Client: The target is a PB1 domain-containing protein: MAKPIPTYIIKATLKDFRSPATWRRFKIKKNLPITELAYYLEIMFEMYAEHQYDFTYQSDDGLVVMVNNPEEYSMVPSFPGGPKIKYVGLNDFRLNYFNVGDEFLFRYDFGDGWEIKLKIEQLDDQNELSAKNLPRIIAGKGFGIVENVGGVDALKEFGHDLKRSDDQLNDFGTMLPEPLFDVADVFTLNYYNQDELNWRLKRLIRYYRQAYDGIEISNHAIDLIERYYPEFKLN

The starting binder is: MSSEEAARKIIKIPLSVSFAWRFGVEAIERLIERFSRELKEETDEEFRILLRAAIRALKRLVENEEKGRSEEEVEELMDIFF

Predicted complex (target, then binder):
Amino acid sequence: MAKPIPTYIIKATLKDFRSPATWRRFKIKKNLPITELAYYLEIMFEMYAEHQYDFTYQSDDGLVVMVNNPEEYSMVPSFPGGPKIKYVGLNDFRLNYFNVGDEFLFRYDFGDGWEIKLKIEQLDDQNELSAKNLPRIIAGKGFGIVENVGGVDALKEFGHDLKRSDDQLNDFGTMLPEPLFDVADVFTLNYYNQDELNWRLKRLIRYYRQAYDGIEISNHAIDLIERYYPEFKLN
Amino acid sequence: MSSEEAARKIIKIPLSVSFAWRFGVEAIERLIERFSRELKEETDEEFRILLRAAIRALKRLVENEEKGRSEEEVEELMDIFF
Repeated sequence: MAKPIPTYIIKATLKDFRSPATWRRFKIKKNLPITELAYYLEIMFEMYAEHQYDFTYQSDDGLVVMVNNPEEYSMVPSFPGGPKIKYVGLNDFRLNYFNVGDEFLFRYDFGDGWEIKLKIEQLDDQNELSAKNLPRIIAGKGFGIVENVGGVDALKEFGHDLKRSDDQLNDFGTMLPEPLFDVADVFTLNYYNQDELNWRLKRLIRYYRQAYDGIEISNHAIDLIERYYPEFKLN
Repeated sequence: MSSEEAARKIIKIPLSVSFAWRFGVEAIERLIERFSRELKEETDEEFRILLRAAIRALKRLVENEEKGRSEEEVEELMDIFF
């Protein structure tokens, strides 16, 4: 029998948004680089790798902020009476740094200010899902964000306007993020499809790694095109 | 264009396909039309090749609609783009 892969069950919630409440409960390997968790959260909440992100949590000594280049922040002086903020490197952390019951925050797009609250609800030492089938969403609600809409207050207004003026939304379909252009007439903030999201988690992670980590697109894309579609000549 | 900029441009193809595939043949047909317009204006030769491959794969999805939707054809498209 294959050894179980220890997992956490995590609830991730779009903070300060209830129109509708938008959240995912999912199983994920507990021994996972924290950067990979960020990419999976973006897939789960319709964030398209267009912006920087960080993680934060409260410690006894103040706010801890996990960023790519913590050394750039070591040059910022501490001021008496100011907030205590400690910058640490994302690449120094794995998810199992946190324990069951811990809460922390994923922040995406510092202009729009999207915040996902994370709570580690359980450890599952008896998990039978294979690595290929992790992470796995087991429950959820709501669509996610609308990229570049302007934050949670703007998202609420967008959802309200969508219900009141279908013609205006269709006329301004180019104001939607590109992936939604061709479904604008049926799109709602209540749309949630668990099977679709779980399919995306398996398939889209590599594009997020490329966008954030600089991993080159495989040269094999051209080779595959020549094999499947030989009529597309590559000069 | 940087590797990161290229990735952000390319990621829009599989995201668009994923939504259109879920919402049905009419969304797929709209996506084919949109990618065809983008192809006319696109000057980057490699991205033009990716758009032509995407359009071809989407047309095959439409042709197989009577038989039901096929995950294999979406997988084939994703294999081309990663």

Consultant: The structures and binding changes discussed here are all computed, not measured.

Client: The first trial is p.Arg34Phe. In binder helix 2, Arg34 forms salt bridges with target Glu178 and Asp182 and rests against Phe181.

Consultant: Predicted binding is greatly reduced. Phe34 lies against target Pro177 and Pro179, and the binder shifts. This acidic patch probably needs a positive partner.

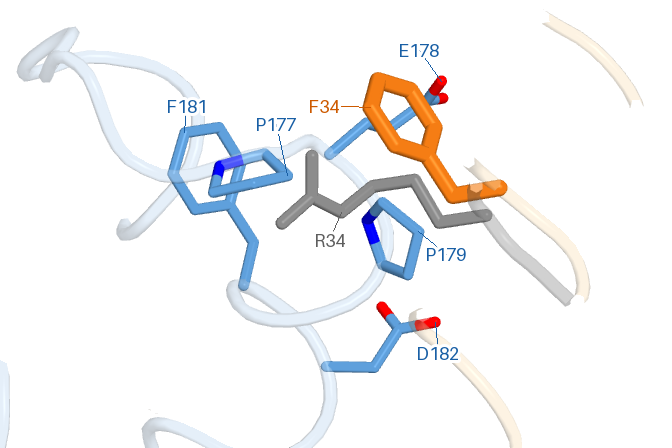
p.Arg34Phe near target Glu178 and Asp182, with the old side chain gray, the new orange and target residues blue. The close-ups each come from a single predicted structure, whose polar contacts are dashed; the text counts only contacts that most of the models share.

Client: What about p.Ser18Glu? This helix 1 serine hydrogen-bonds to target Glu196 and Arg200.

Consultant: It reduces predicted binding. Glu18 pairs with Arg200 and touches Trp199, but binder Pro14 loses contacts. The longer side chain may fit poorly.

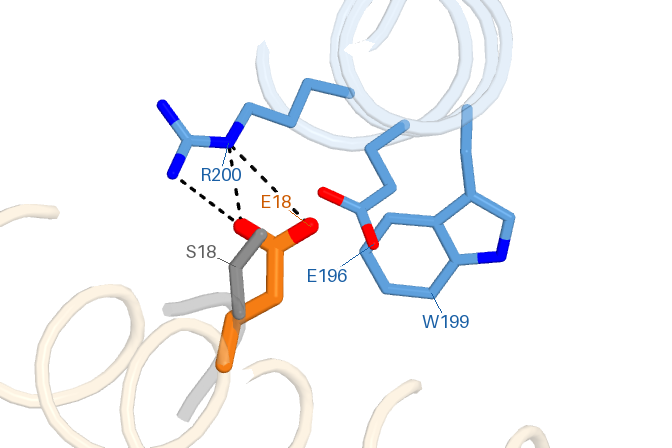
p.Ser18Glu with target Glu196, Trp199 and Arg200.

Client: And p.Ala7Val/p.Glu76Leu? Ala7, in helix 1, touches target Gln210 and Ala211; Glu76, in helix 4, has no lasting contact.

Consultant: Predicted binding is reduced. Val7 keeps both partners and Leu76 reaches target Tyr228, but binder Arg8 and Pro14 lose contacts. Neither edit can be singled out.

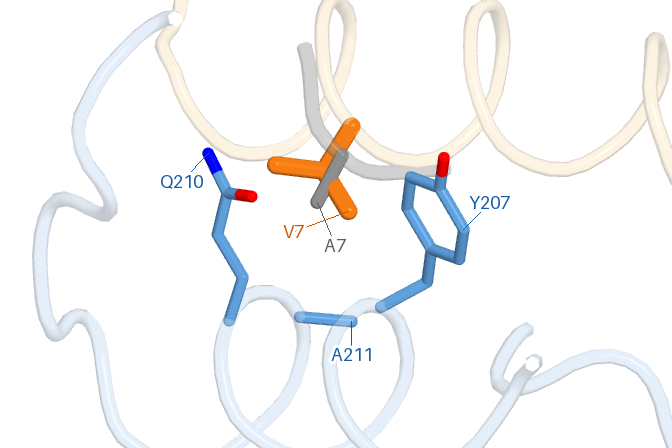
p.Ala7Val with target Tyr207, Gln210 and Ala211.

Client: Next is p.Ile80Val, where helix 4 meets target Tyr228 and Tyr229.

Consultant: Predicted binding is essentially unchanged, so Ile80 stays. Valine touches target Ile225 instead, apparently an even hydrophobic trade.

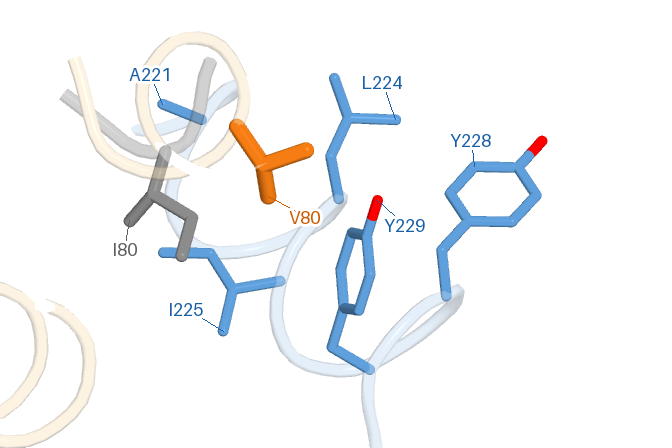
p.Ile80Val with target Ile225, Tyr228 and Tyr229.

Client: How does p.Lys12Glu/p.Met78Phe fare? Lys12 pairs with target Glu50 and touches Glu178 and Pro179; Met78 touches Trp199.

Consultant: Predicted binding is sharply reduced. Phe78 still meets Trp199, while Glu12 sits near the negative Glu50 and Glu178. Repulsion is the likely cause, though the edits are not separated.

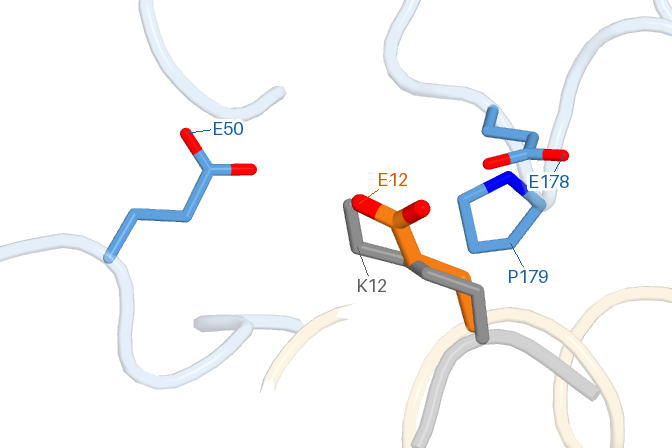
p.Lys12Glu with target Glu50, Glu178 and Pro179.

Client: What of p.Leu50Asp? This helix 3 leucine has no persistent target contact.

Consultant: The edit reduces predicted binding. Asp50 only grazes target Ala221, and binder Arg52 and Arg56 lose contacts. A charge here may unsettle the helix's hydrophobic packing.

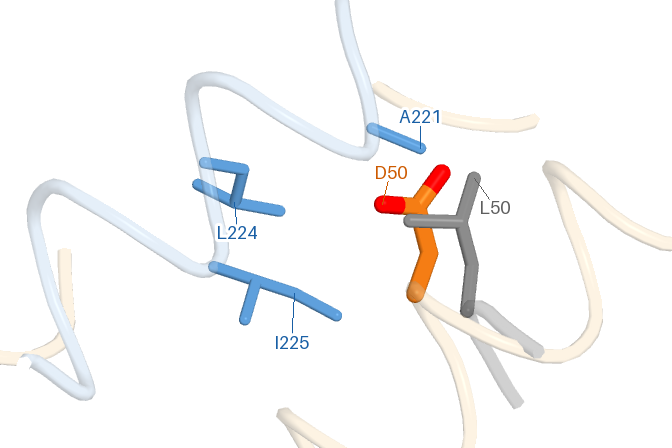
p.Leu50Asp with target Ala221, Leu224 and Ile225.

Client: Then p.Phe82Arg, at the binder's tail, whose backbone hydrogen-bonds to target Arg206?

Consultant: Predicted binding is reduced. Arg82 merely brushes Arg206 and Tyr207, without that bond. Another positive charge near Arg206 is probably unfavorable.

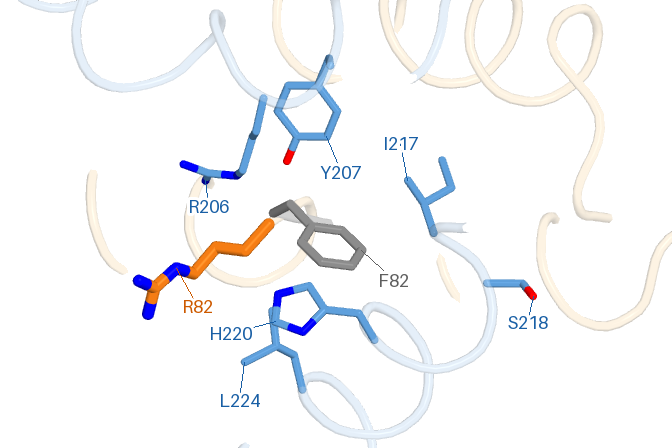
p.Phe82Arg with target Arg206 and Tyr207.

Client: And p.Leu31Glu, where helix 2 rests against target Asp182?

Consultant: That reduces predicted binding. Glu31 puts a negative charge beside Asp182, and the two likely repel.

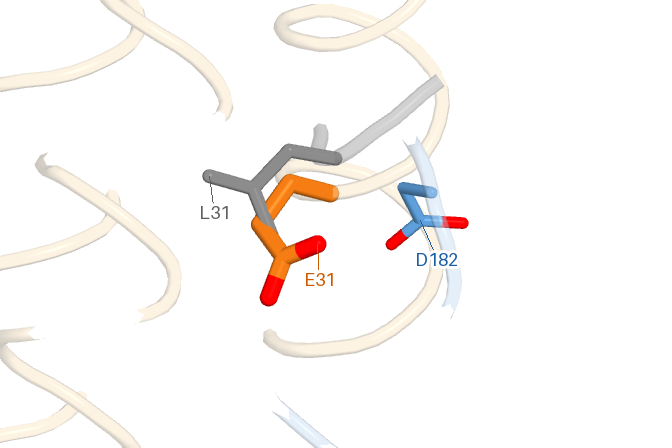
p.Leu31Glu with target Asp182.

Client: What about p.Phe19Leu? In helix 1, Phe19 nestles among target Glu46, Phe143, Pro179, Leu180, Val183 and Arg200.

Consultant: Predicted binding is about unchanged, and Phe19 stays. Leucine keeps Pro179, Leu180 and Arg200, suggesting that a smaller hydrophobic side chain suffices.

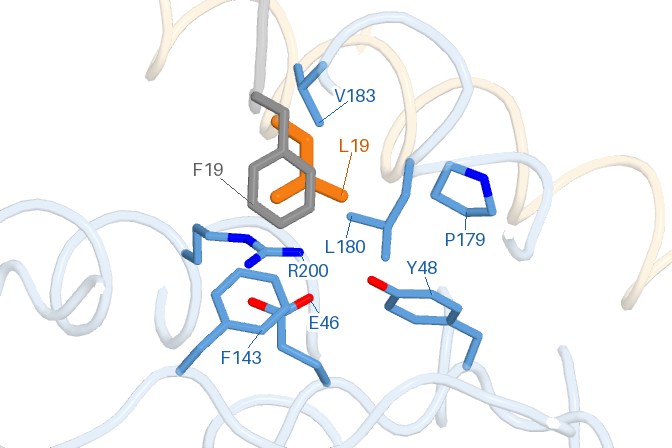
p.Phe19Leu with target Phe143, Pro179, Leu180 and Val183.

Client: Next is p.Leu15Asp. One helical turn away, Leu15 touches target Tyr48, Pro179 and Leu204.

Consultant: Predicted binding is greatly reduced, and the binder cannot be placed reliably. This design may depend on the leucine's packing, but there are no dependable contacts to confirm that.

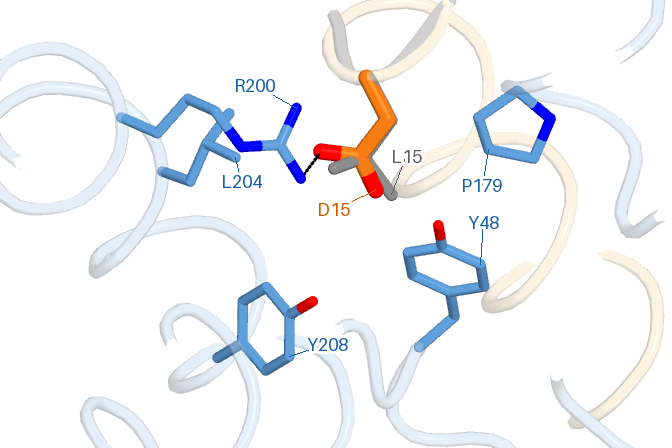
p.Leu15Asp with target Tyr48, Pro179 and Leu204.

Client: And p.Arg22Asn/p.Glu75Arg? Arg22, in helix 1, lies against target Asn193 and Glu196; Glu75, in helix 4, skims Trp199.

Consultant: Predicted binding is improved, and both edits enter the working design. Asn22 hydrogen-bonds to Asn193 and Glu196, Arg75 still only skims Trp199, and binder Ser3 and Glu4 gain contacts. The short amide may suit this polar patch, though either edit could be responsible.

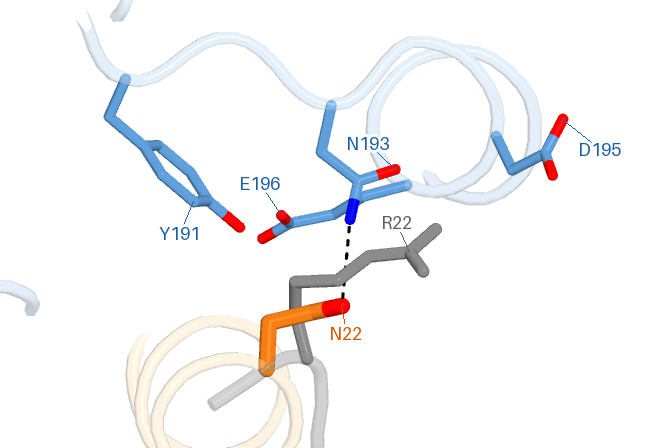
p.Arg22Asn with target Tyr191, Asn193 and Glu196.

Client: On that background, what about p.Leu15Trp/p.Phe19Leu? Leu15 touches target Tyr48, Pro179, Arg200 and Leu204; Phe19 holds its earlier partners plus Tyr191.

Consultant: Predicted binding is effectively unchanged, so neither is kept. Trp15 also reaches target Ile43 and Glu46 and hydrogen-bonds to Tyr208, while Leu19 keeps only Phe143 and Pro179. Gains and losses may cancel.

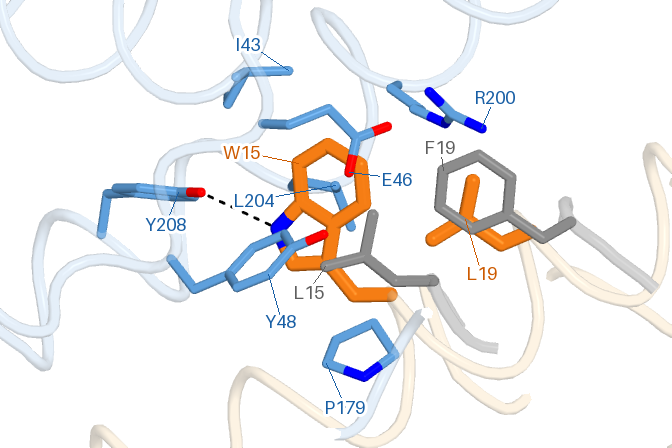
p.Leu15Trp and p.Phe19Leu with target Tyr48, Pro179 and Tyr208.

Client: Then p.Leu31Ala/p.Arg34Leu? Both original residues contact target Asp182, and Arg34 also engages Glu178 and Phe181.

Consultant: The pair greatly reduces predicted binding. Ala31 touches Pro179 and Leu34 touches Glu178, without salt bridges. As with Phe34, the missing charge is a likely cause, though Ala31 may contribute.

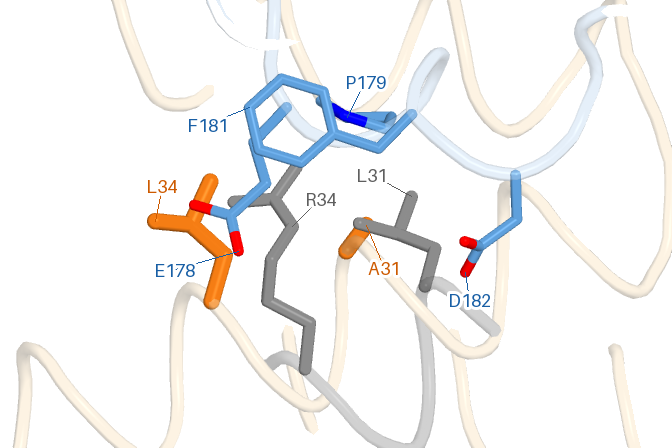
p.Leu31Ala and p.Arg34Leu with target Glu178, Phe181 and Asp182.

Client: How about p.Glu46Asp/p.Arg56Gln in helix 3? Glu46 grazes target Asn219 and Ile222; Arg56 pairs with Glu231 and touches Phe232.

Consultant: Predicted binding is largely unchanged, and the working design stands. Asp46 meets Ile222, and Gln56 keeps Phe232. The lost salt bridge seems dispensable.

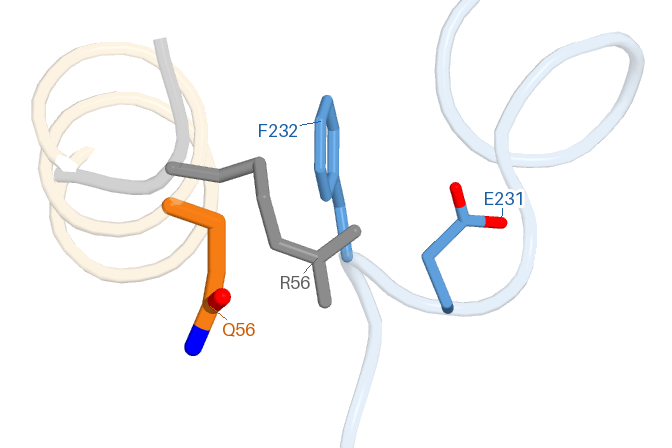
p.Arg56Gln with target Glu231 and Phe232.

Client: And p.Arg30Leu? This helix 2 arginine hydrogen-bonds to the backbone of target Asp182 and pairs with Asp185.

Consultant: It leaves predicted binding about unchanged, so Arg30 stays. Leucine simply rests against Asp182. The arginine's polar contacts may gain little over contact with water.

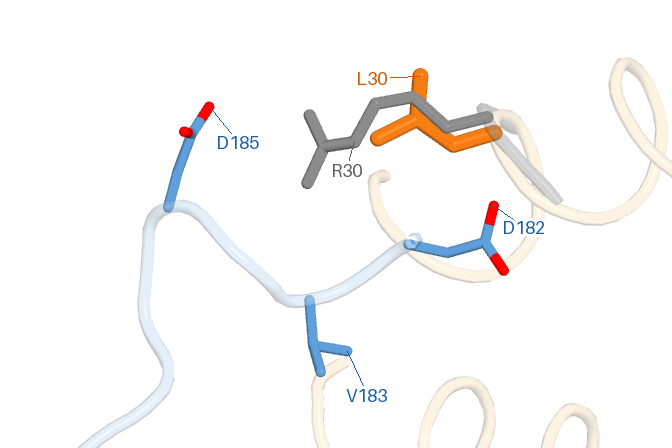
p.Arg30Leu with target Asp182, Val183 and Asp185.

Client: What of p.Leu15Gln/p.Glu65Lys? Leu15 sits among target Tyr48, Pro179, Arg200 and Leu204; Glu65, in helix 3, has no stable contact.

Consultant: Predicted binding is sharply reduced, with no reliable placement of the binder. Glutamine may give up packing without adequate compensation, but Lys65 could also matter.

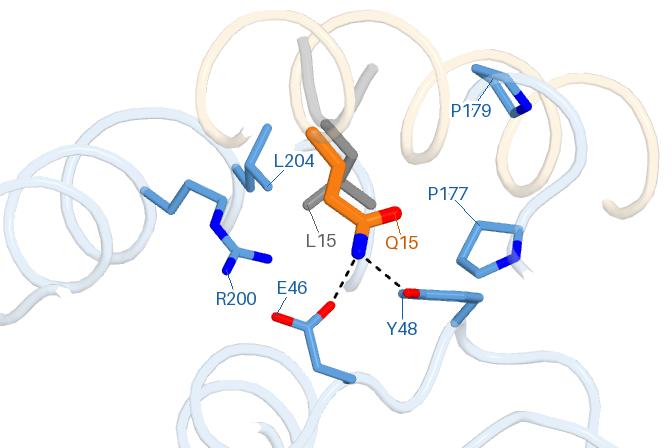
p.Leu15Gln with target Tyr48, Pro179, Arg200 and Leu204.

Client: Next is p.Leu15Asp, this time alongside Asn22 and Arg75, with Leu15 touching those same target residues.

Consultant: Predicted binding is improved, and Asp15 joins the working design. It forms a salt bridge with target Arg200 and a hydrogen bond to Tyr48, which plausibly outweigh the nearby negative charge of target Glu46. The same edit greatly reduced predicted binding earlier, so its effect depends on the background; the contacts do not show why.

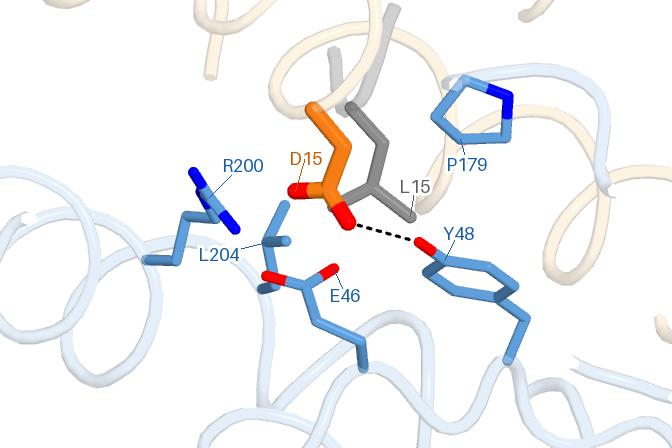
p.Leu15Asp with target Glu46, Tyr48 and Arg200.

Client: And p.Phe19His/p.Ile49Val? Phe19 touches target Phe143, Pro179, Leu180, Val183 and Tyr191; Ile49, in helix 3, touches Ala221, Ile222 and Ile225.

Consultant: Predicted binding is greatly reduced. His19 hydrogen-bonds to target Glu46 but loses Pro179 and Tyr191, while Val49 touches Leu234 instead of its former partners. Weaker hydrophobic packing at either site could explain it.

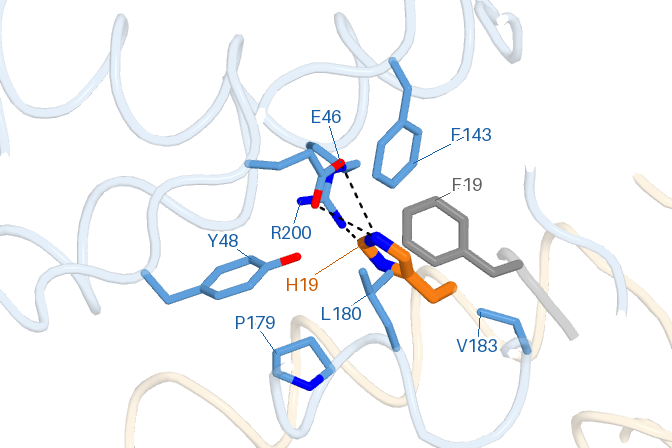
p.Phe19His with target Glu46, Phe143, Leu180 and Val183.

Client: Which design is best overall?

Consultant: The one carrying p.Leu15Asp/p.Arg22Asn/p.Glu75Arg, with a confidently modelled interface and predicted binding greatly improved over the start: MSSEEAARKIIKIPDSVSFAWNFGVEAIERLIERFSRELKEETDEEFRILLRAAIRALKRLVENEEKGRSEEEVRELMDIFF

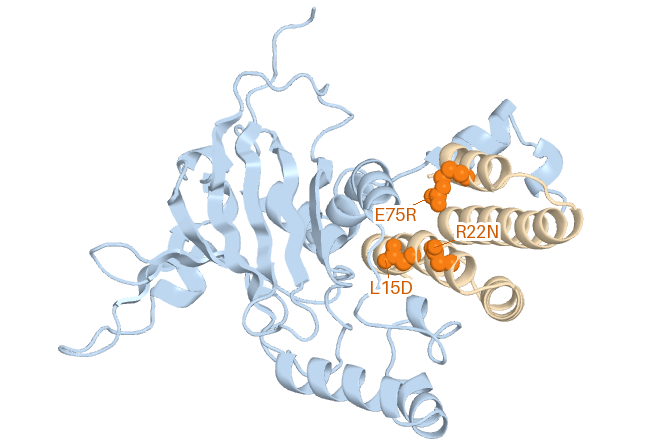
The final complex, with the target pale blue, the binder pale orange and the changed side chains as orange spheres.

Client: What does this target want from a binder?

Consultant: The predictions favor helix 1 as the main contact surface, with binder Ile11 against target Tyr207 and Tyr208, small Ser18 by Glu196, and Phe or Leu at 19 against the hydrophobic patch around Pro179. Binder Ile49 and Phe81 add hydrophobic contacts around target Ile225. Positive side chains are favored at binder 34 and probably 12, facing the target's acidic residues, whereas the salt bridges from 30 and 56 look optional. Asp15 is favored only alongside Asn22 and Arg75, with Asn22 finally hydrogen-bonding to target Tyr191. The predictions argue against acidic residues at binder 18, 31, 50 and probably 12, arginine at 82, and hydrophobic replacements for Arg34.